The site on this PucR family transcriptional regulator from Eubacteriales posed a problem of mixed chemistry. Its helices present leucines and isoleucines among charged and polar side chains, and a partner has to cover the greasy surface without stranding the polar groups.

Target sequence: MKLLTLETYLQCERNYVKTAEKLFIHRNYLLYRIERISELTGLDLDSPDIRLHILMSYRIERLSKMS

The starting design was an 80-residue minibinder that laid two helices across this site: SPEEEYQFLLGLFREFKNAAITFKIRIKSLKKQIKIAEKTDPAEAKRLKAKLKRHKKYRKDSKKFAKFMQRKKKEFAAAN

In silico complex, binder last:
Amino acid sequence: MKLLTLETYLQCERNYVKTAEKLFIHRNYLLYRIERISELTGLDLDSPDIRLHILMSYRIERLSKMS
Amino acid sequence: SPEEEYQFLLGLFREFKNAAITFKIRIKSLKKQIKIAEKTDPAEAKRLKAKLKRHKKYRKDSKKFAKFMQRKKKEFAAAN
């Protein structure tokens, strides 16, 4: 659940409304989940470098599978 | 629940570890391509060398984040 939430949040460019709609959850649940993800990981999701690396990790596995 | 949160941290660790492995494989492939291109197509060789440099950085960062996530995972398990 938290893995999908993190991926969707970053793919939606940290747009809470769009993310909550895609996940079919209320915005308040999304806010709670994102805060918990930040606490658990210690990652600064407002850092462009950290966001880029997480997204690259998702994409590199896809590219490997296609080749 | 603590089990779900542990599995989340474990999942992130695996994502970064698998990315590092995939970059390692691609780096080996790029090195082979560069050796061929150096003989026949210097411009392609230059392009591939730039790509190799970026892949080396991506692998280094992936290994760093995997180690960081492993530490967070262990800290969570110890606290719960």

All structures and outcomes here were computed from models of the interface, not measured.

## Variant 1

The L12->K, F16->H, F65->H variant was predicted to bind far more weakly than the starting design, which remained the current lead. No reliable pose emerged. Binder L12 had rested on target L3 and L6, F16 on target H53, I54 and S57, and F65 on target L43, I50 and H53. Making all three polar probably removed too much hydrophobic packing.

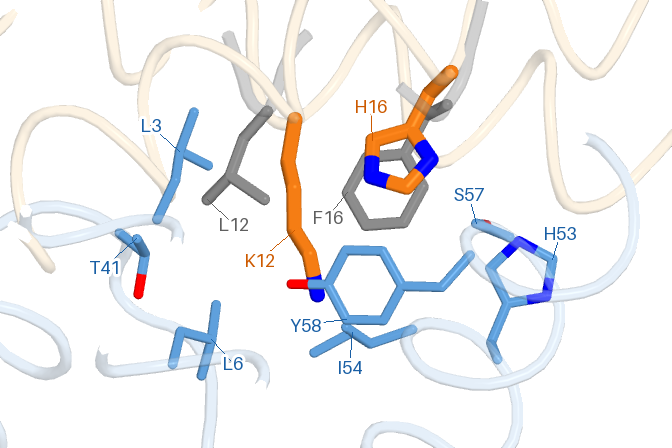
L12->K and F16->H laid onto the earlier pose near target L3, L6, H53 and I54, with old side chains gray, new ones orange and target residues blue. Each close-up shows one of several predicted models, with close polar atoms joined by dashes; the description keeps to bonds found in a majority of the models.

## Variant 2

With Y58->H and D61->T, the complex was predicted to form more readily, and this became the current lead. Binder position 58 still packed against target M56, and 61 against target H53, while binder F65 lost target L43. The contacts do not explain the gain, though threonine may be cheaper to bury than a carboxylate.

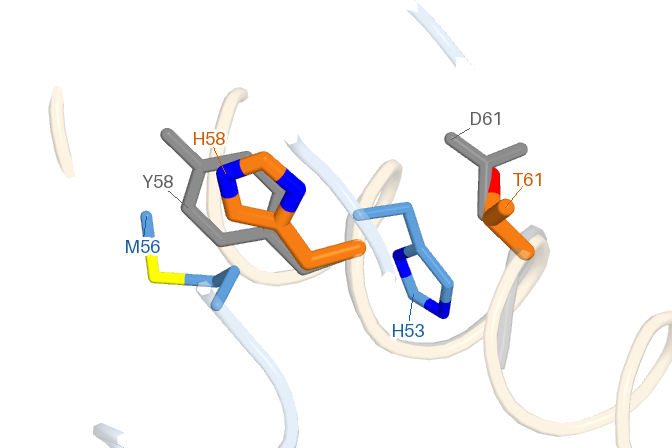
Y58->H and D61->T beside target H53 and M56.

## Variant 3

Engineering in E5->I, L12->R and F76->H gave the target a far looser predicted partner, with no dependable pose. Isoleucine could not replace binder E5's salt bridges to target K2 and R36. Arginine brought charge to the position facing target L3, and histidine replaced a phenyl ring on target L40. Any of these could have hurt.

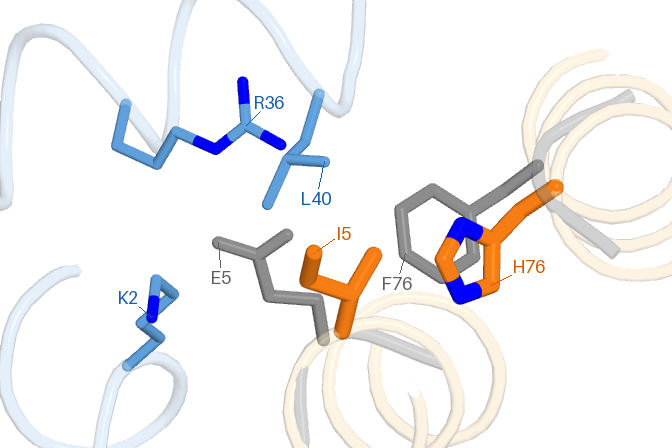
E5->I and F76->H laid onto the earlier pose near target K2, R36 and L40.

## Variant 4

The F8->W, L9->Y, F23->L variant showed greatly reduced predicted binding and could not be placed with confidence. Binder F8 had nestled among target K2, L3, I37, L40 and T41, with binder L9 alongside, so larger rings may have crowded that area. Leucine also offered less surface than binder F23 had presented to target M56 and I60.

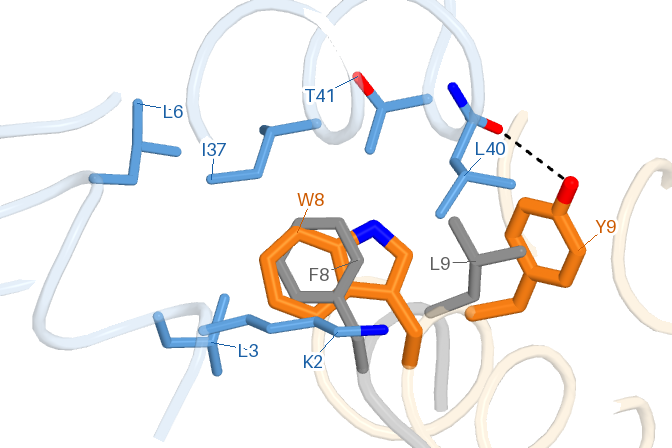
F8->W and L9->Y among target L3, I37, L40 and T41.

## Variant 5

Introducing E15->L, F65->N and N80->Q raised predicted binding, giving a new lead. Binder E15 had sat close to the like charge of target E61; leucine removed that pairing and packed against target S57, Y58 and E61. Binder N65 traded packing on target I50 and H53 for a hydrogen bond to H53. Either change could have helped. Binder position 80 had no steady contact before or after, and binder R26 left target I60.

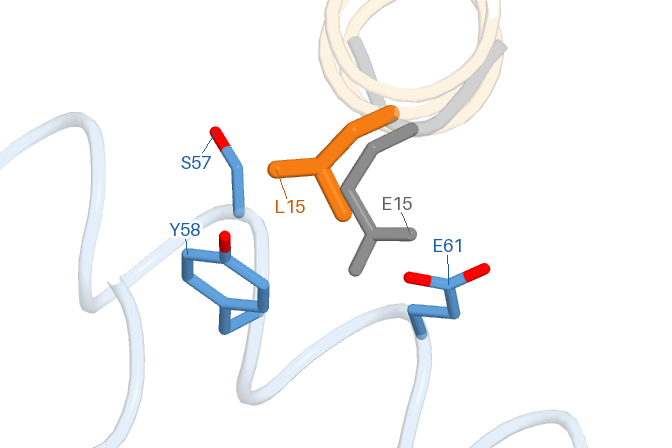
E15->L beside target S57, Y58 and E61.

## Variant 6

Variant G11->N, A50->K behaved about like the current lead in the prediction and was not kept. Asparagine packed against target L3, which glycine had only grazed, but binder E5 lost its packing on target R36. Binder position 50 stayed clear of the interface.

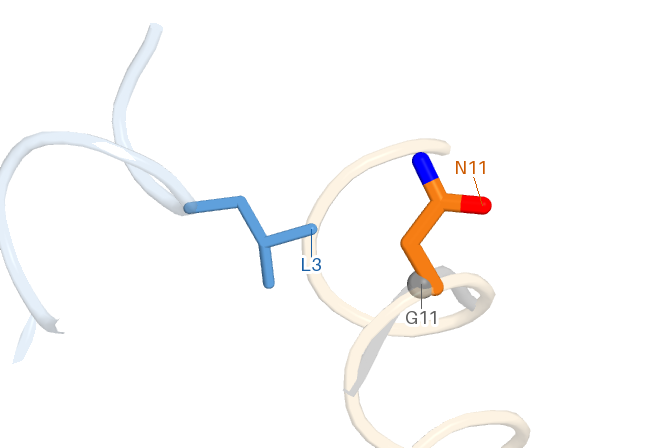
G11->N beside target L3.

## Variant 7

Set against the current lead, the A50->K, H55->Y variant was a weaker predicted binder. Binder K50 again made no steady contact, and Y55 only brushed target M56. The earlier tolerance of A50->K casts suspicion on the tyrosine, but the contacts offer no mechanism.

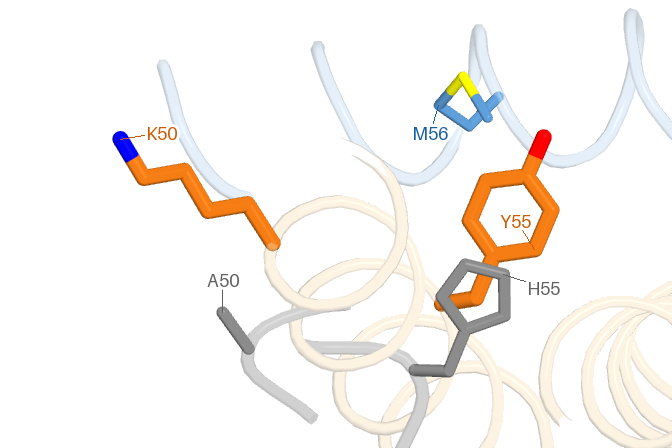
H55->Y and A50->K, shown with target M56.

## Variant 8

With F8->Y and F68->Y, the complex was expected to form far less readily. Binder Y8 picked up target M1 but lost T41, while binder Y68 hydrogen-bonded to that threonine's backbone. The salt bridge from binder E5 to target K2 disappeared, as did binder L12's packing on target L6 and binder M69's on target L43. The added hydroxyls apparently disturbed the fit more than new hydrogen bonding repaid.

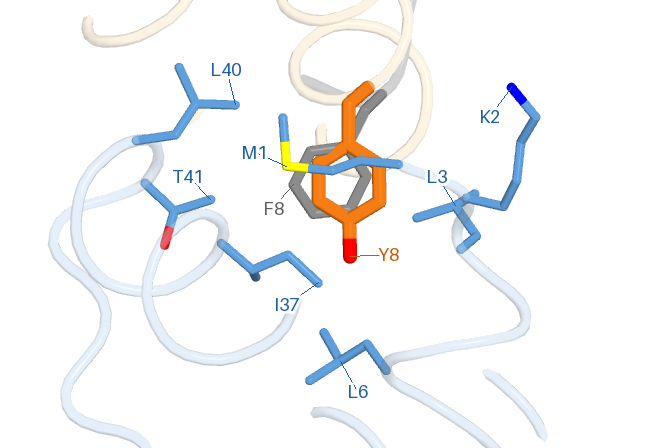
F8->Y among target M1, K2, L3, I37, L40 and T41.

## Variant 9

Engineering in G11->N and K74->E left the target an essentially unchanged partner in the model, and the lead stood. Binder N11 again reached target L3, but binder L12 lost it, suggesting an exchange of contact with no net gain. The charge reversal at binder position 74 lay outside the interface.

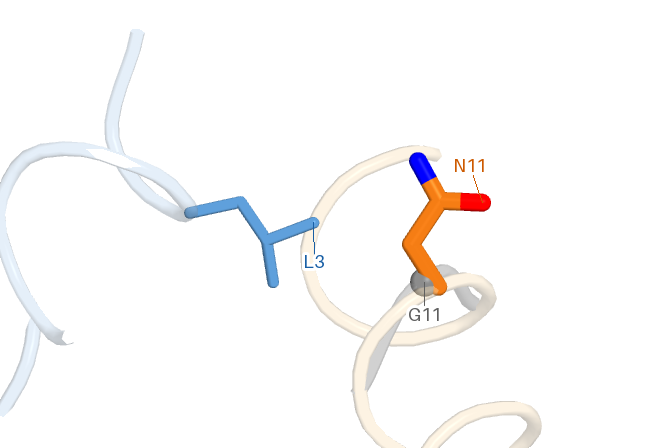
G11->N next to target L3.

## Variant 10

The E4->D, F23->N, M69->F variant showed reduced predicted binding. The shorter aspartate lost binder E4's salt bridge to target K2. Asparagine gave up binder F23's packing on target M56 and scarcely reached I60, while binder F69 kept methionine's partners, target T41 and L43. Binder H58 gained hydrogen bonds to target H53 and S57, apparently too little to offset these losses and others at binder L9, L12 and F68.

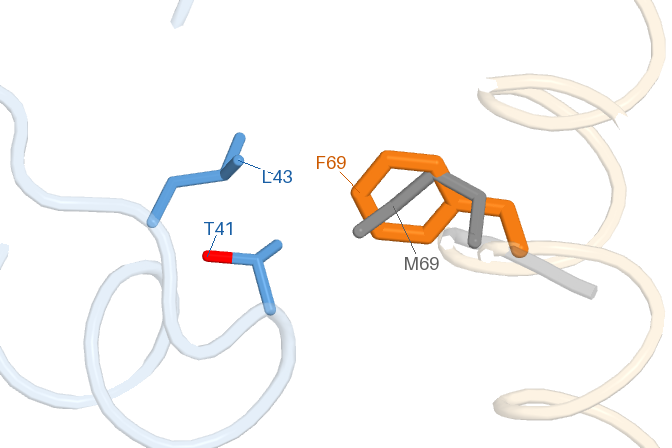
M69->F against target T41 and L43.

## Variant 11

Introducing F8->T, L15->F and S62->R sharply lowered predicted binding and left the pose unresolved. Threonine is probably too small to fill binder F8's place among target L3, I37 and L40. The other mutations added bulk where binder L15 had met target Y58 and binder S62 had hydrogen-bonded to target H53, so the blame cannot be assigned.

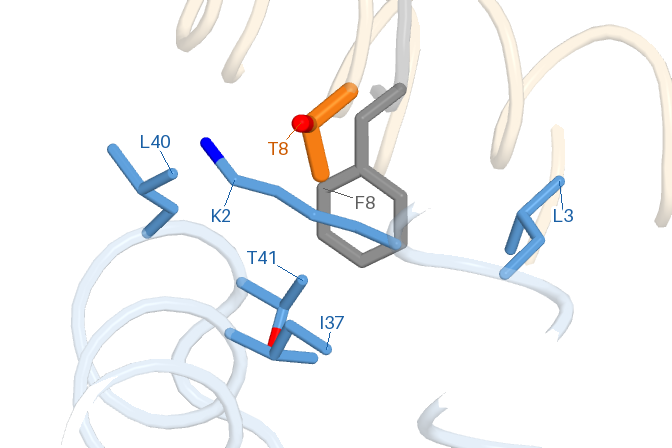
F8->T among target K2, L3, I37, L40 and T41.

## Variant 12

Variant E5->K, G11->F, H58->L behaved as a severely compromised binder in the model. Lysine lost the salt bridges to target K2 and R36 and probably repelled both. Binder F11 reached target L3 and Y58, but binder L12 came off target L3 and L6, and binder F8 off target L40. Binder L58 kept the contact with target M56.

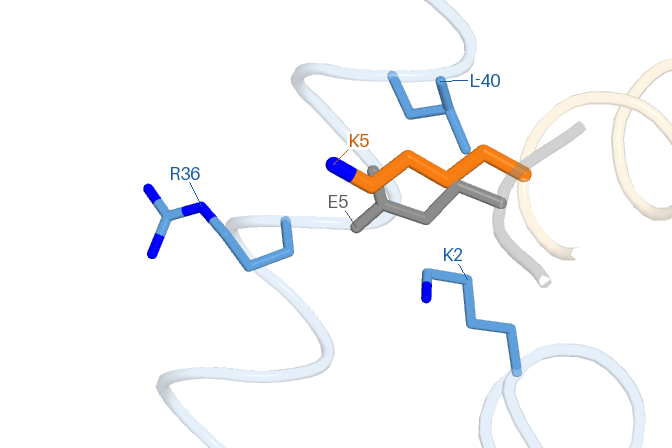
E5->K near target K2, R36 and L40.

## Variant 13

The H58->Y, R59->Y, F76->L variant was a stronger predicted binder and became the current lead. The restored binder Y58 kept target M56 and, like binder S62, gained a backbone hydrogen bond with target H53. Binder F16 added target L43, although binder F68 lost it and binder L12 lost target L6. Binder Y59 made no steady contact, and L76 only skimmed target L40, where phenylalanine had packed. Better seating around target H53 may explain the gain, but no mutation was isolated.

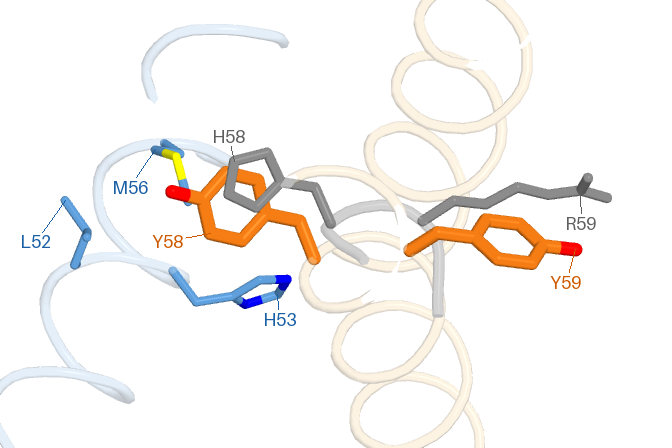
H58->Y and R59->Y near target L52, H53 and M56.

## Variant 14

With L9->F, L15->M and F68->L, the complex was predicted to form less readily. Binder M15 kept leucine's partners, but F9 lost target T41, and L68 left target G42 and hardly reached T41. Binder F8 and M69 also lost target L40 and L43 respectively, and binder Y58 its hydrogen bond. Packing along this stretch of the target seems sensitive to side-chain shape.

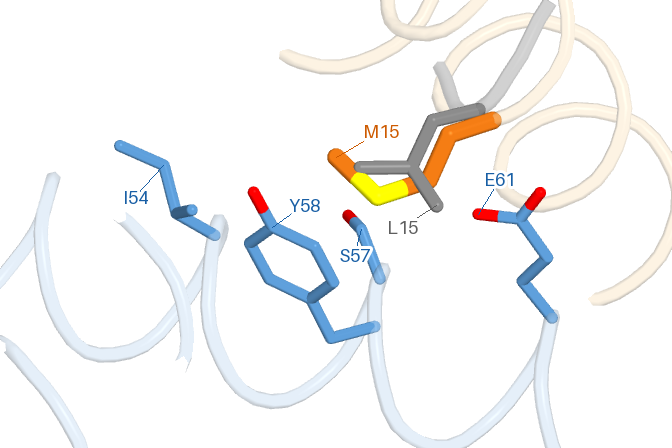
L15->M beside target I54, S57, Y58 and E61.

## Variant 15

Engineering in F8->Q and F16->A made a far looser predicted partner, with no credible pose. Both rings had been broadly engaged, binder F8 around target L3, I37 and L40, and binder F16 across target L43, H53, I54 and S57. An amide and a methyl group presumably could not replace that nonpolar surface.

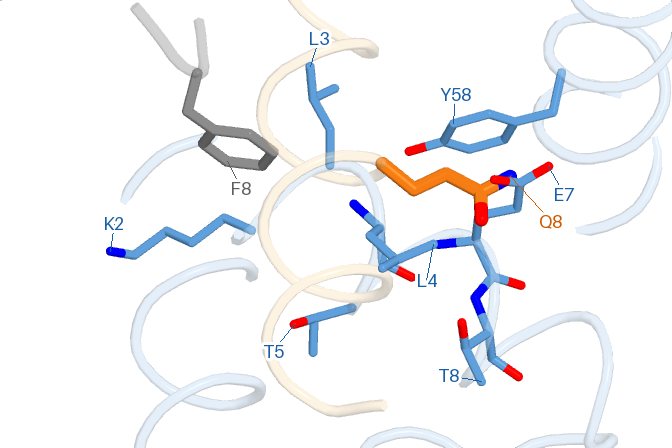
F8->Q laid onto the earlier pose near target K2, L3 and Y58.

## Variant 16

The E5->Y, L15->M, A19->K variant showed greatly reduced predicted binding and no trustworthy pose. Tyrosine removed the charge paired with target K2 and R36, and lysine put a long side chain where binder A19 had fitted against target S57. Methionine had preserved binder position 15's contacts earlier, making it the less likely cause.

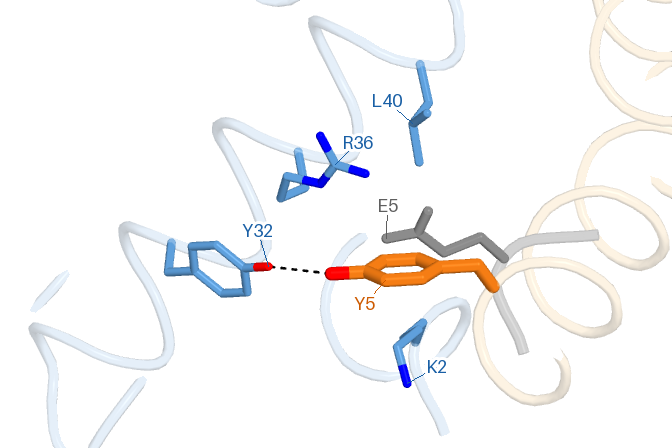
E5->Y near target K2, Y32, R36 and L40.

## What this target wants

The best design was variant 13, with a confident modelled interface and predicted binding far better than the start. It carried E15->L, R59->Y, D61->T, F65->N, F76->L and N80->Q: SPEEEYQFLLGLFRLFKNAAITFKIRIKSLKKQIKIAEKTDPAEAKRLKAKLKRHKKYYKTSKKNAKFMQRKKKELAAAQ

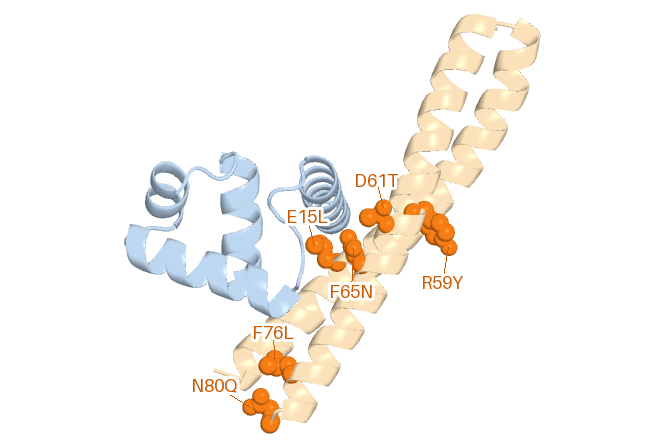
The final complex, with the target pale blue, the binder pale orange and side chains that differ from the start as orange spheres.

Mutations always came in groups, so each preference is an inference. The predictions favor a hydrophobic core of binder F8, L9 and L12 over target L3, I37, L40 and T41, with binder F16 across target L43, H53 and I54. They favor glutamates at binder positions 4 and 5, facing the target's K2 and R36, and leucine over an acid at 15, beside target E61.

Around target H53, the better-predicted designs used neutral polar groups, with binder Y58, T61 and S62 in contact at the end and N65 in place of phenylalanine. Binder F23 covered target M56 and I60, while binder F68 and M69 covered target T41 through L43.

The predictions argue against replacing binder F8, since larger, smaller and more polar substitutes all appeared in much weaker variants. They also disfavor positive charge at binder position 12, loss of the acid at 5, and a small or polar residue at 16.